Target, small ubiquitin-related modifier (SUMO) from Panagrolaimidae: MSDNEQQQNNAEGGGGGNQAQDYIKLKVVGQDSNEVHFRVKYGTSMAKLKKSYAERTGVNINSLRFLFDGRRIGDEDTPKTLEMEEDDVIEVYQEQLGGN

Starting minibinder: SKEEEVEKAIEILDETFDKLEEKLKNGKSPSEVEKEFEESIKNLSPEQKEIMQELFKWILSSFNFYQKIPKKEALKVFNKLRKRFIKRLRRLQ

The predicted pose of the binder on its target:
């Protein structure tokens, strides 16, 4: 059981920032317990994290829903507004369309 | 008073997490806890009851996710969930 630290990514491009480098690691976990790790700033749009995850995994972003503490993550959410901390878990599900 | 009602709501939420944790450990459905939760909040003001119902909906969503991952990891994350939801309850007043 030594294979669960798959990748680390900076989900946002730095635009020549002069800000303090406060990154946190977030774990994006599927139902099979597979993890993809991201390092993001507290102000990073969650839309960027979702896009990076979809690109990394080769899955259509519209086929996925991302939850934190059971609440759906919107594109305008940030780690700051969601009050995320180091090593927090983002839950990933297949998006259910048409059925409830 | 509102402060007294919030403290009662926190006690209810914390007890609810205890019950859900036991269901998680034993691989059981949360349906009994759902019924007990509804009973426990019935004497709260309509405003506080609505807040508690909304929080509980999110808690159940997470519970259902964490039933499907290894129990050791699920219990760790569920404990962080408890702490965050109690904090949120204080802010939602």
């Amino acid at each position: 059981m030594s294979d669960n630290e798959q990748q680390q990514n900076n989900a946002e491009g730095g635009g020549g920032g002069n800000q303090a480098q406060d990154y946190i690691k977030l774990k994006v976990v599927g139902q099979d317990s597979n993890e993809v790790h991201f390092r993001v700033k507290y102000g990073t749009s969650m839309a960027k994290l979702k896009k990076s995850y979809a690109e990394r995994t080769g899955v259509n972003i519209n086929s996925l829903r991302f939850l934190f503490d059971g609440r759906r993550i919107g594109d305008e959410d940030t780690p700051k507004t969601l009050e995320m901390e180091e090593d927090d878990v983002i839950e990933v599900y297949q998006e259910q369309l048409g059925g409830n | 008073s509102k402060e007294e009602e919030v403290e009662k709501a926190i006690e209810i939420l914390d007890e609810t997490f205890d019950k859900l944790e036991e269901k998680l450990k034993n691989g059981k459905s949360p349906s009994e806890v759902e019924k007990e939760f509804e009973e426990s909040i019935k004497n709260l003001s309509p405003e506080q009851k609505e807040i508690m119902q909304e929080l509980f909906k999110w808690i159940l969503s997470s519970f259902n996710f964490y039933q499907k991952i290894p129990k050791k990891e699920a219990l760790k994350v569920f404990n962080k969930l408890r702490k965050r939801f109690i904090k949120r309850l204080r802010r939602l007043q």

Nothing was measured in the lab, so every structure and every effect described here is a computed prediction.

## Variant 1: R84Q

R84Q, in helix 4 of the binder, was predicted to be severely damaging. In the parent sequence, here the starting design, R84 lay against target F68 and D69 and formed salt bridges with target D69 and D88. With glutamine, the binder could not be placed reliably on the target. Glutamine can donate hydrogen bonds but is shorter and uncharged, which suggests that this acidic patch needed arginine's charge and reach.

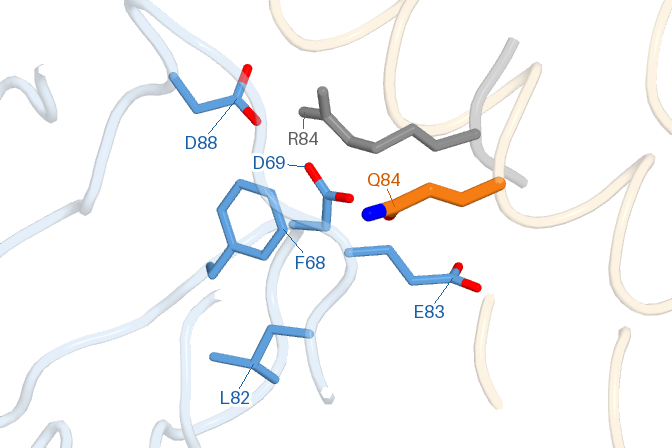
R84Q laid onto the parent's pose near target F68, D69 and D88, with the old side chain in gray, the new one in orange and target residues in blue. Throughout, dashed lines are the polar contacts of just the one model drawn; the description keeps to bonds found in a majority of the models.

## Variant 2: S62H

Predicted affinity was far lower with S62H. The serine, in binder helix 3, had hydrogen-bonded to the backbone of target loop residues D69 and G70, whereas the histidine variant had no dependable binding mode. A side chain this close to the target's main chain probably had little room to grow into a ring.

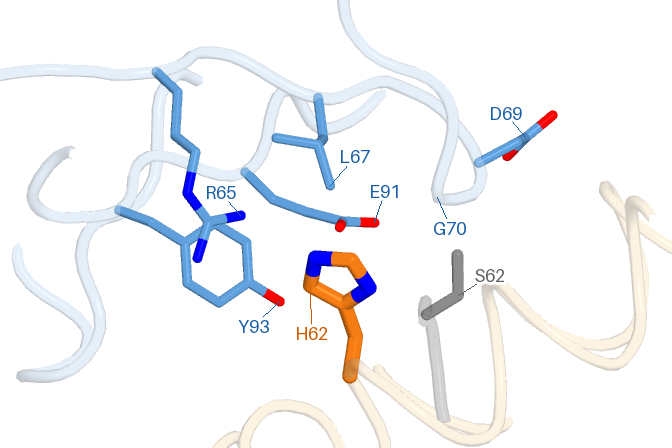
S62H laid onto the parent's pose near target L67, D69, G70 and E91.

## Variant 3: F65D

F65D was predicted to be very damaging. From helix 3, the binder's F65 had rested on target Q31, E91 and Y93, and without it no convincing complex emerged. Aspartate removed a broad nonpolar surface and would have put a negative charge near target E91, and either could have contributed.

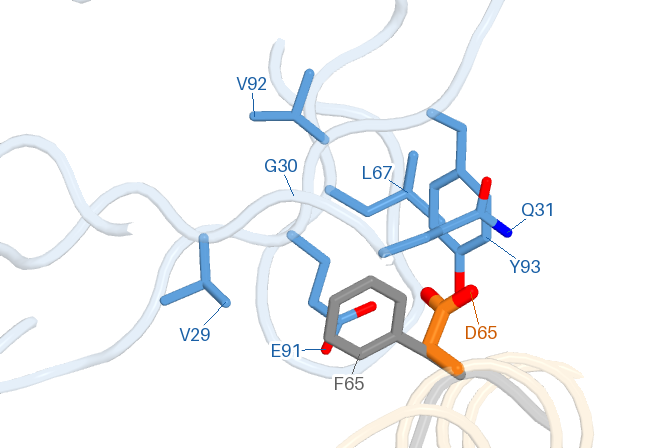
F65D laid onto the parent's pose near target Q31, E91 and Y93.

## Variant 4: F85H

F85H, in helix 4, was predicted to be strongly advantageous. The phenylalanine had only leaned against target D69, while the histidine made a hydrogen bond to that residue's backbone. Binder S61 lost its packing against target G70. Histidine keeps a flat ring but adds polar nitrogens, which likely suited the exposed backbone of this loop. The variant became the parent sequence.

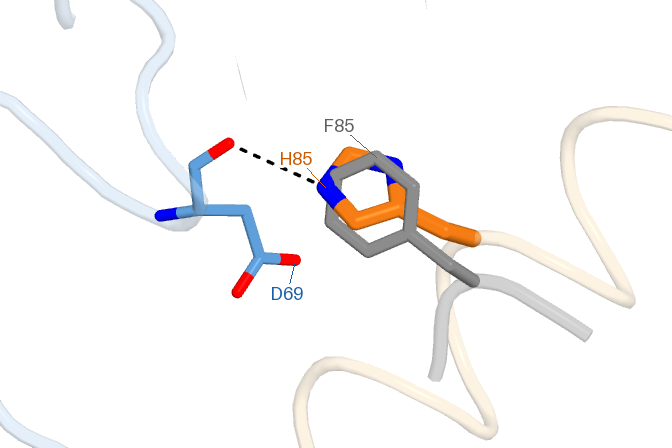
F85H beside target D69.

## Variant 5: R84Y

With R84Y, predicted affinity fell sharply. The arginine's packing on target F68 and D69 and its salt bridges to D69 and D88 gave way to a complex too uncertain to interpret. Tyrosine offers a large surface but no positive charge. Together with R84Q, this suggested that neither polarity nor bulk could replace the ion pairs.

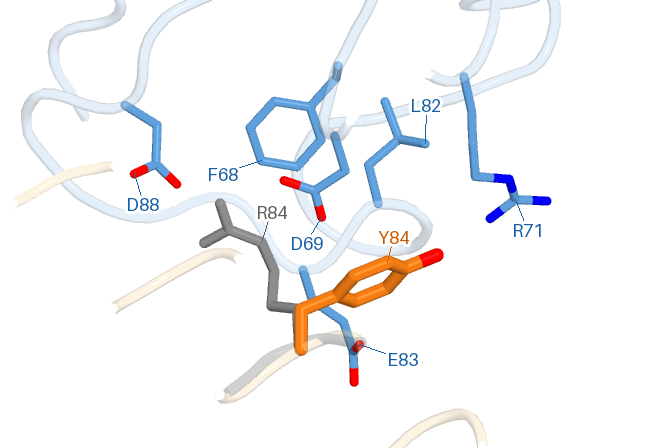
R84Y laid onto the parent's pose near target F68, D69 and D88.

## Variant 6: L81E

L81E, also in helix 4, was predicted to be damaging. Like the leucine, the glutamate touched target D69, but it brought two negative charges together. Binder S62 lost hydrogen bonds to target G70 and E91, and binder R84 no longer packed against D69, although binder R88 gained a salt bridge to target E83. Charge repulsion may have unsettled the neighboring contacts.

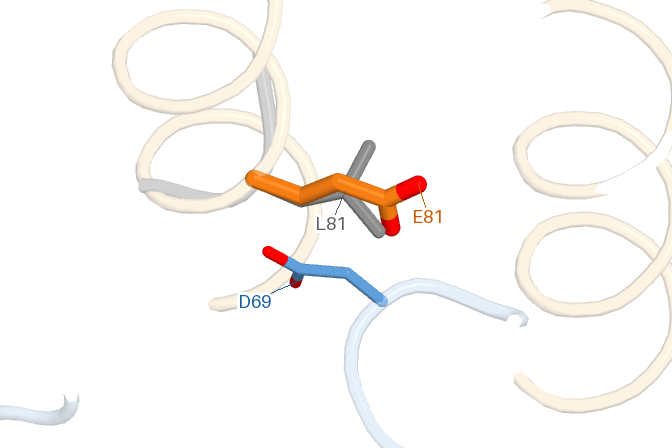
L81E beside target D69.

## Variant 7: L55Y

Predicted affinity was higher with L55Y, in helix 3. Neither leucine nor tyrosine made a lasting contact with the target, and the one gain was a salt bridge from binder R88 to target E83. That bridge had also appeared with L81E, so the contacts did not really explain the improvement. L55Y was carried into the parent sequence.

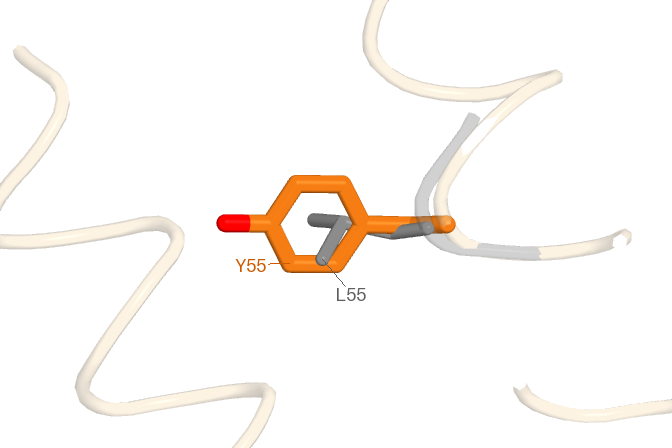
L55Y, with no target residue close enough to be drawn.

## Variant 8: K68R

K68R was predicted to be tolerated, with essentially no change. The lysine in binder helix 3 had only grazed target S33. Arginine, with its several hydrogen-bond donors, engaged the backbone of target G30 and Q31 and lay along Q31, while binder Y66 gained packing on target V89. The extra contacts brought no evident benefit, and the parent sequence kept its lysine.

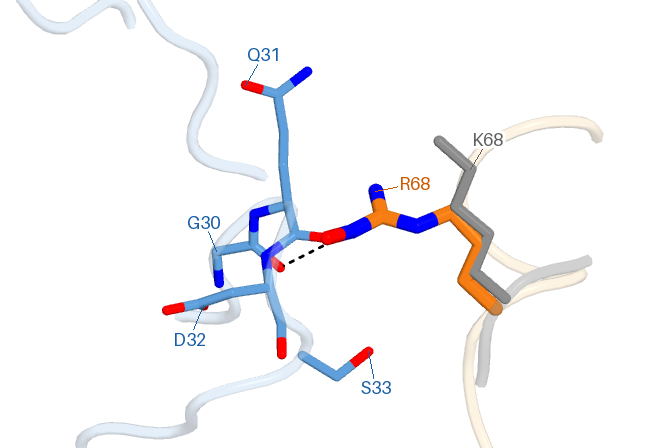
K68R near target G30, Q31 and S33.

## Variant 9: E73Y

E73Y lowered predicted affinity. In helix 4, binder E73 had formed a salt bridge with target K27 while also sitting near the like-charged target E35. Tyrosine removed both interactions and made only glancing contact with target K27, V29, E35 and V89. It seems to have given up an ion pair without packing well enough to compensate.

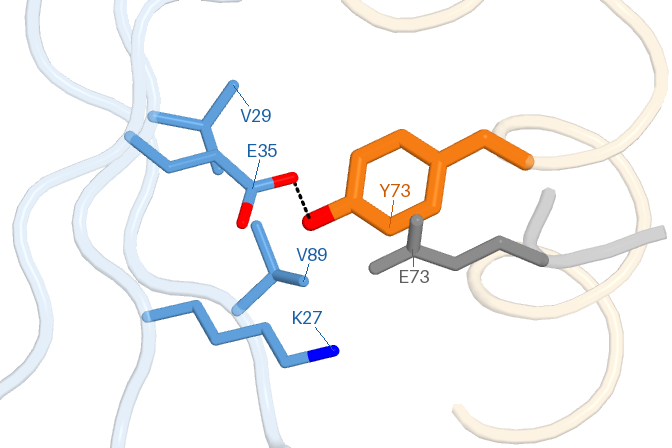
E73Y near target K27, V29, E35 and V89.

## Variant 10: R88Y

R88Y was predicted to be highly damaging. Binder R88, in helix 4, had paired with both D69 and E83 of the target, despite the nearby positive charge of target R71. The tyrosine variant did not settle into a trustworthy pose. As at binder position 84, a neutral ring was apparently a poor substitute for a cation spanning two carboxylates.

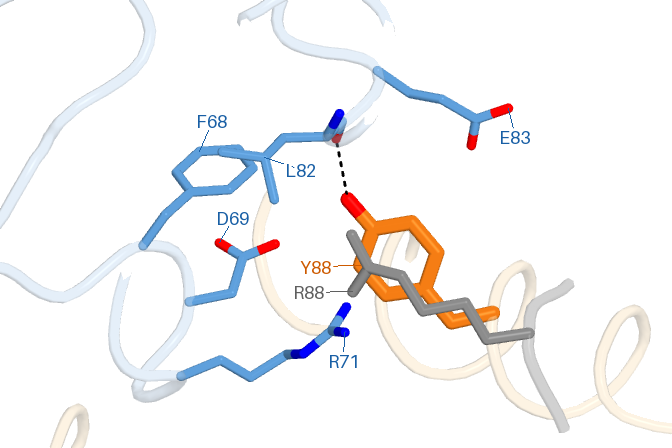
R88Y near target D69, R71 and E83.

## Variant 11: F65R/K80L/L81F/K87R

Predicted affinity was much lower for F65R/K80L/L81F/K87R. In the parent sequence, binder F65 had covered target V29, E91 and Y93. Along binder helix 4, K80 had bonded to the target's E86 backbone and paired with D88, L81 had touched target D69, and K87 had paired with target E83. No reliable pose remained to show which contacts failed. The set removed an aromatic ring and a lysine charge and added bulk near D69, so the loss could not be assigned to any one substitution.

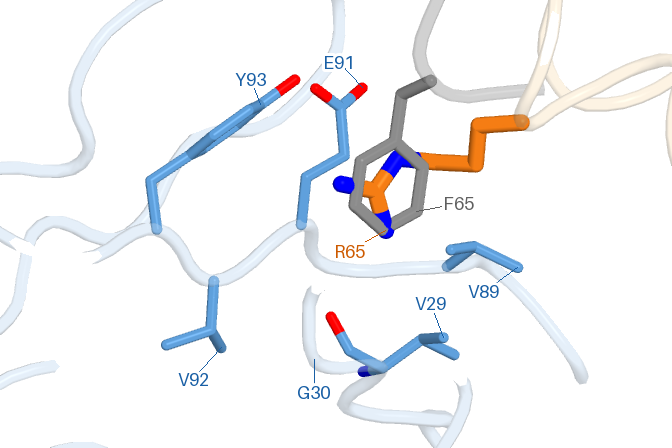
F65R, one of the four substitutions, laid onto the parent's pose near target V29, E91 and Y93.

## Variant 12: L81F

On its own, L81F was predicted to be very damaging. Phenylalanine still packed against target D69, as leucine had, and the only contact lost was the salt bridge from binder K87 to target E83. That hardly accounted for so large a drop, though the wider ring may have fitted poorly. With L81E, it suggested that this position preferred a neutral side chain of moderate size. It also showed that variant 11 contained at least one substitution that was harmful alone.

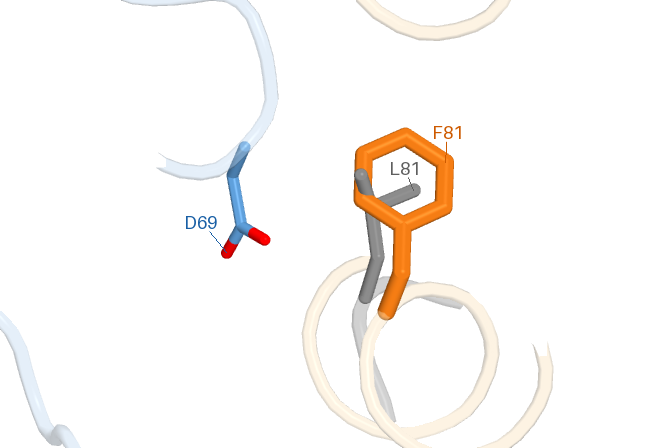
L81F beside target D69.

## Variant 13: K68R/I69F/V77R/K87R

The combination K68R/I69F/V77R/K87R was predicted to be advantageous. Binder R68 hydrogen-bonded to target S33 and to the backbone of G30 and Q31. In the loop after helix 3, F69 reached target V89, where isoleucine had made no regular contact. In helix 4, V77 had only brushed target D87 and V89, but R77 bonded to the D87 backbone and lay against V89, at the price of approaching the positive target K27. Binder R87 kept the lysine's salt bridge to target E83.

Elsewhere, binder F65 gained contact with target V89 and lost it with Y93, binder K80 gained a salt bridge to target E85, and binder H85 packed on target R71. The links from binder S62 to target E91 and from binder E73 to target K27 disappeared, so neither was indispensable. Fuller burial of the hydrophobic V89 is a plausible source of the gain, but no single substitution could be credited, and K68R alone had been neutral. All four entered the parent sequence.

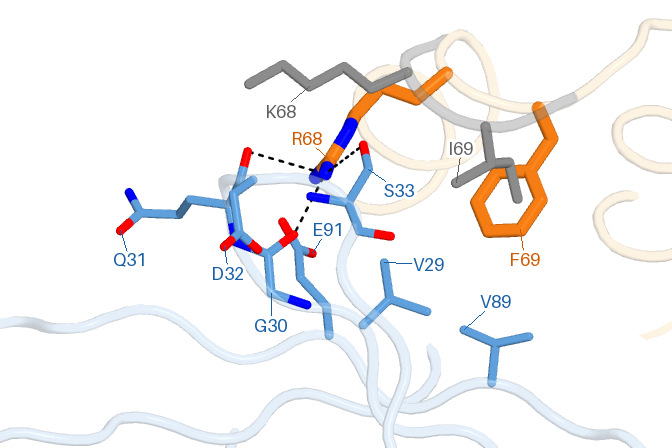
K68R and I69F near target G30, Q31, S33 and V89.

## Variant 14: S62P/F65Y/Y66D/F69S

S62P/F65Y/Y66D/F69S brought a large fall in predicted affinity. Proline at binder position 62 lost the hydrogen bond to the target's G70 backbone. Y65 kept only V89 of the three target residues that F65 had covered (V29, V89 and E91), and S69 no longer reached V89. Binder position 66 had no consistent target contact before or after.

Binder R68, R77 and K80 also lost their links to target S33, D87 and E85, respectively, although K80 gained one to the E86 backbone. Thinner aromatic packing and a proline within helix 3 were both plausible causes, but they were not tested separately.

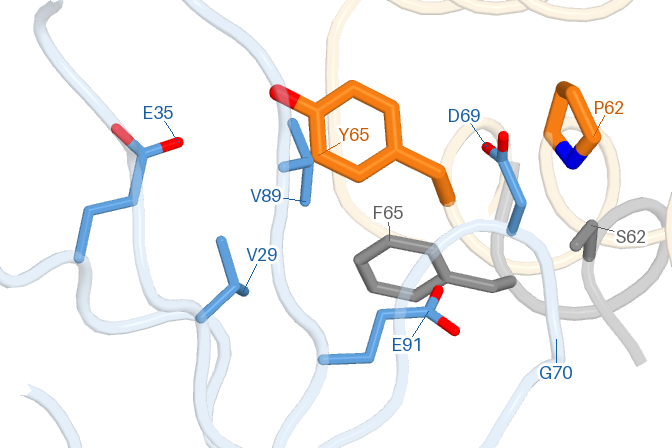
F65Y and S62P near target V29, G70, V89 and E91.

## Variant 15: S61R

Predicted affinity was about the same with S61R. The serine in helix 3 had only skimmed target L67, G70 and E91, whereas arginine stretched over L67, G70 and Y93 and formed a salt bridge with E91. The position evidently had room for a long side chain, but the added contacts did not translate into a gain. The parent sequence was unchanged.

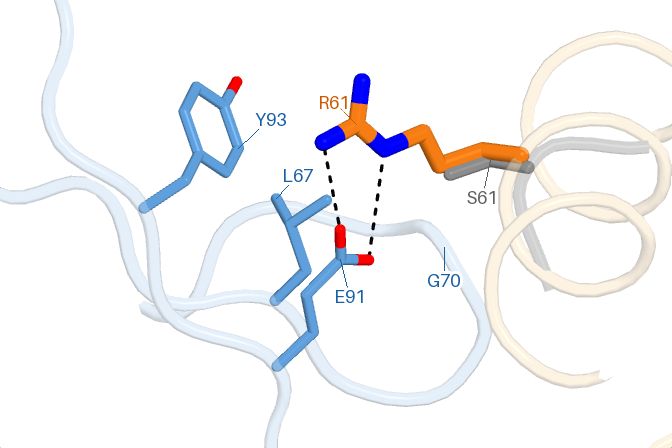
S61R near target L67, G70, E91 and Y93.

## Variant 16: S61K/K80R/R87K/R88F

S61K/K80R/R87K/R88F was predicted to be damaging. Binder K61 made only slight contact with the target, much like serine, and K87 preserved the salt bridge to target E83. Binder R80 kept the bridge to target D88 but traded the one to E85 for packing and a hydrogen bond to the E86 backbone, while binder R84 picked up a bridge to E85.

The largest change in contacts came at binder position 88. Phenylalanine merely grazed target R71, giving up arginine's salt bridges to D69 and E83 and its hydrogen bond to the L82 backbone. Binder H85 also lost its bond to target D69 and its packing on R71. Given the R88Y result, R88F was a likely contributor, though it was not isolated.

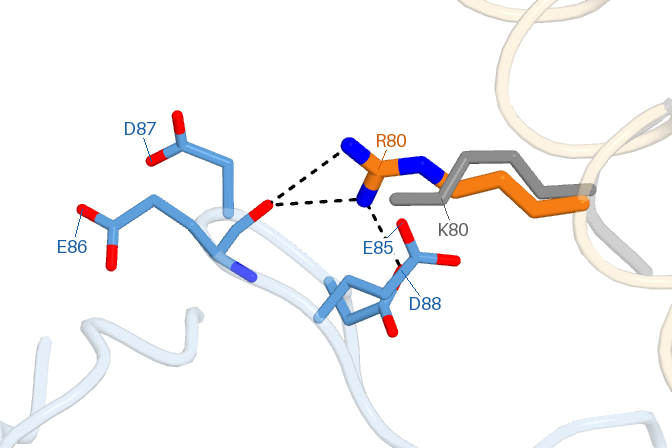
K80R, one of the four substitutions, near target E85, E86 and D88.

## Variant 17: S62A

S62A was predicted to be tolerated. Alanine lost the serine's hydrogen bond to the target's G70 backbone and only lightly touched D69 and G70. Set against S62H, this implied that small size mattered more here than the hydroxyl. The parent sequence retained serine.

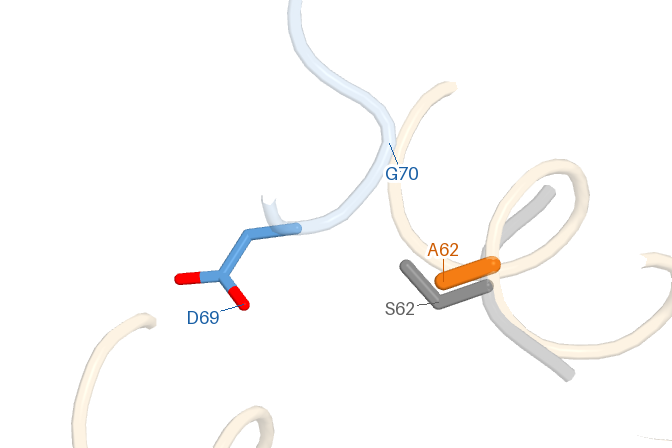
S62A beside target D69 and G70.

## Variant 18: F65I

With F65I, predicted affinity was far lower. Phenylalanine had spanned target V29, V89 and E91, but isoleucine reached only E91. Binder R68 lost its hydrogen bond to target S33 and binder R84 its packing on target E83, while binder R77 gained a salt bridge to target D87. Hydrophobicity alone was apparently insufficient, and the site seemed to need the reach and flat face of the phenyl ring.

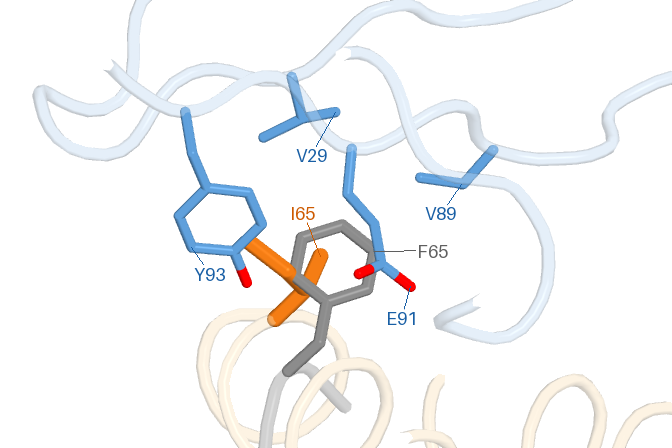
F65I near target V29, V89, E91 and Y93.

## The resulting design and what the predictions favor

The best design overall was variant 13, which carried L55Y/K68R/I69F/V77R/F85H/K87R relative to the start. Its predicted affinity was much higher than the starting design's, and its interface was modelled with confidence.

Final sequence: SKEEEVEKAIEILDETFDKLEEKLKNGKSPSEVEKEFEESIKNLSPEQKEIMQEYFKWILSSFNFYQRFPKKEALKRFNKLRKRHIRRLRRLQ

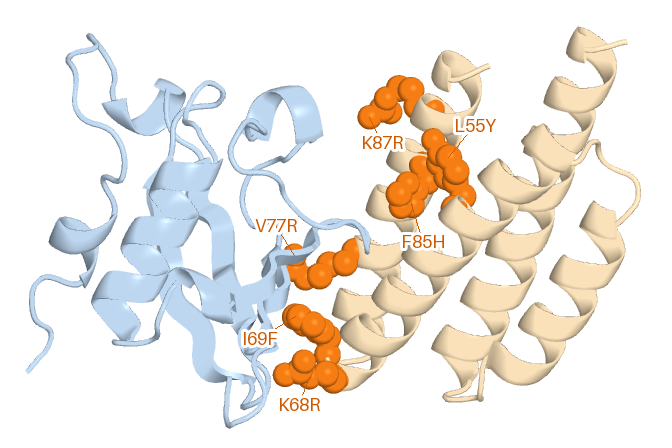
The whole final complex, with the target in pale blue, the binder in pale orange and the side chains that differ from the start as orange spheres.

The predictions favored a row of positive side chains on binder helix 4, facing the target's acidic loop residues D69, E83, E85 and D88. Arginines at binder positions 84 and 88 had the strongest support, each bridging two carboxylates, with K80, R87 and R91 adding further ion pairs. Beside target D69, the preferred binder residues were leucine at 81 and a hydrogen-bonding histidine at 85.

On the target's strands, the predictions favored phenylalanine at binder position 65, covering V29, V89 and E91. Binder F69 and R77 added packing on V89, and R68 bonded to the target's G30, Q31 and S33, though these helped only as part of a set. Near target G70, binder position 62 suited a small residue such as serine or alanine. Binder Y55 was favored for reasons the contacts did not reveal.

The changes to avoid were neutral replacements for binder R84 or R88, an acid or a large ring at 81, bulk at 62, tyrosine at 73, and aspartate or isoleucine at 65. Extra contacts from arginine at binder position 61 or 68 did not by themselves raise predicted affinity.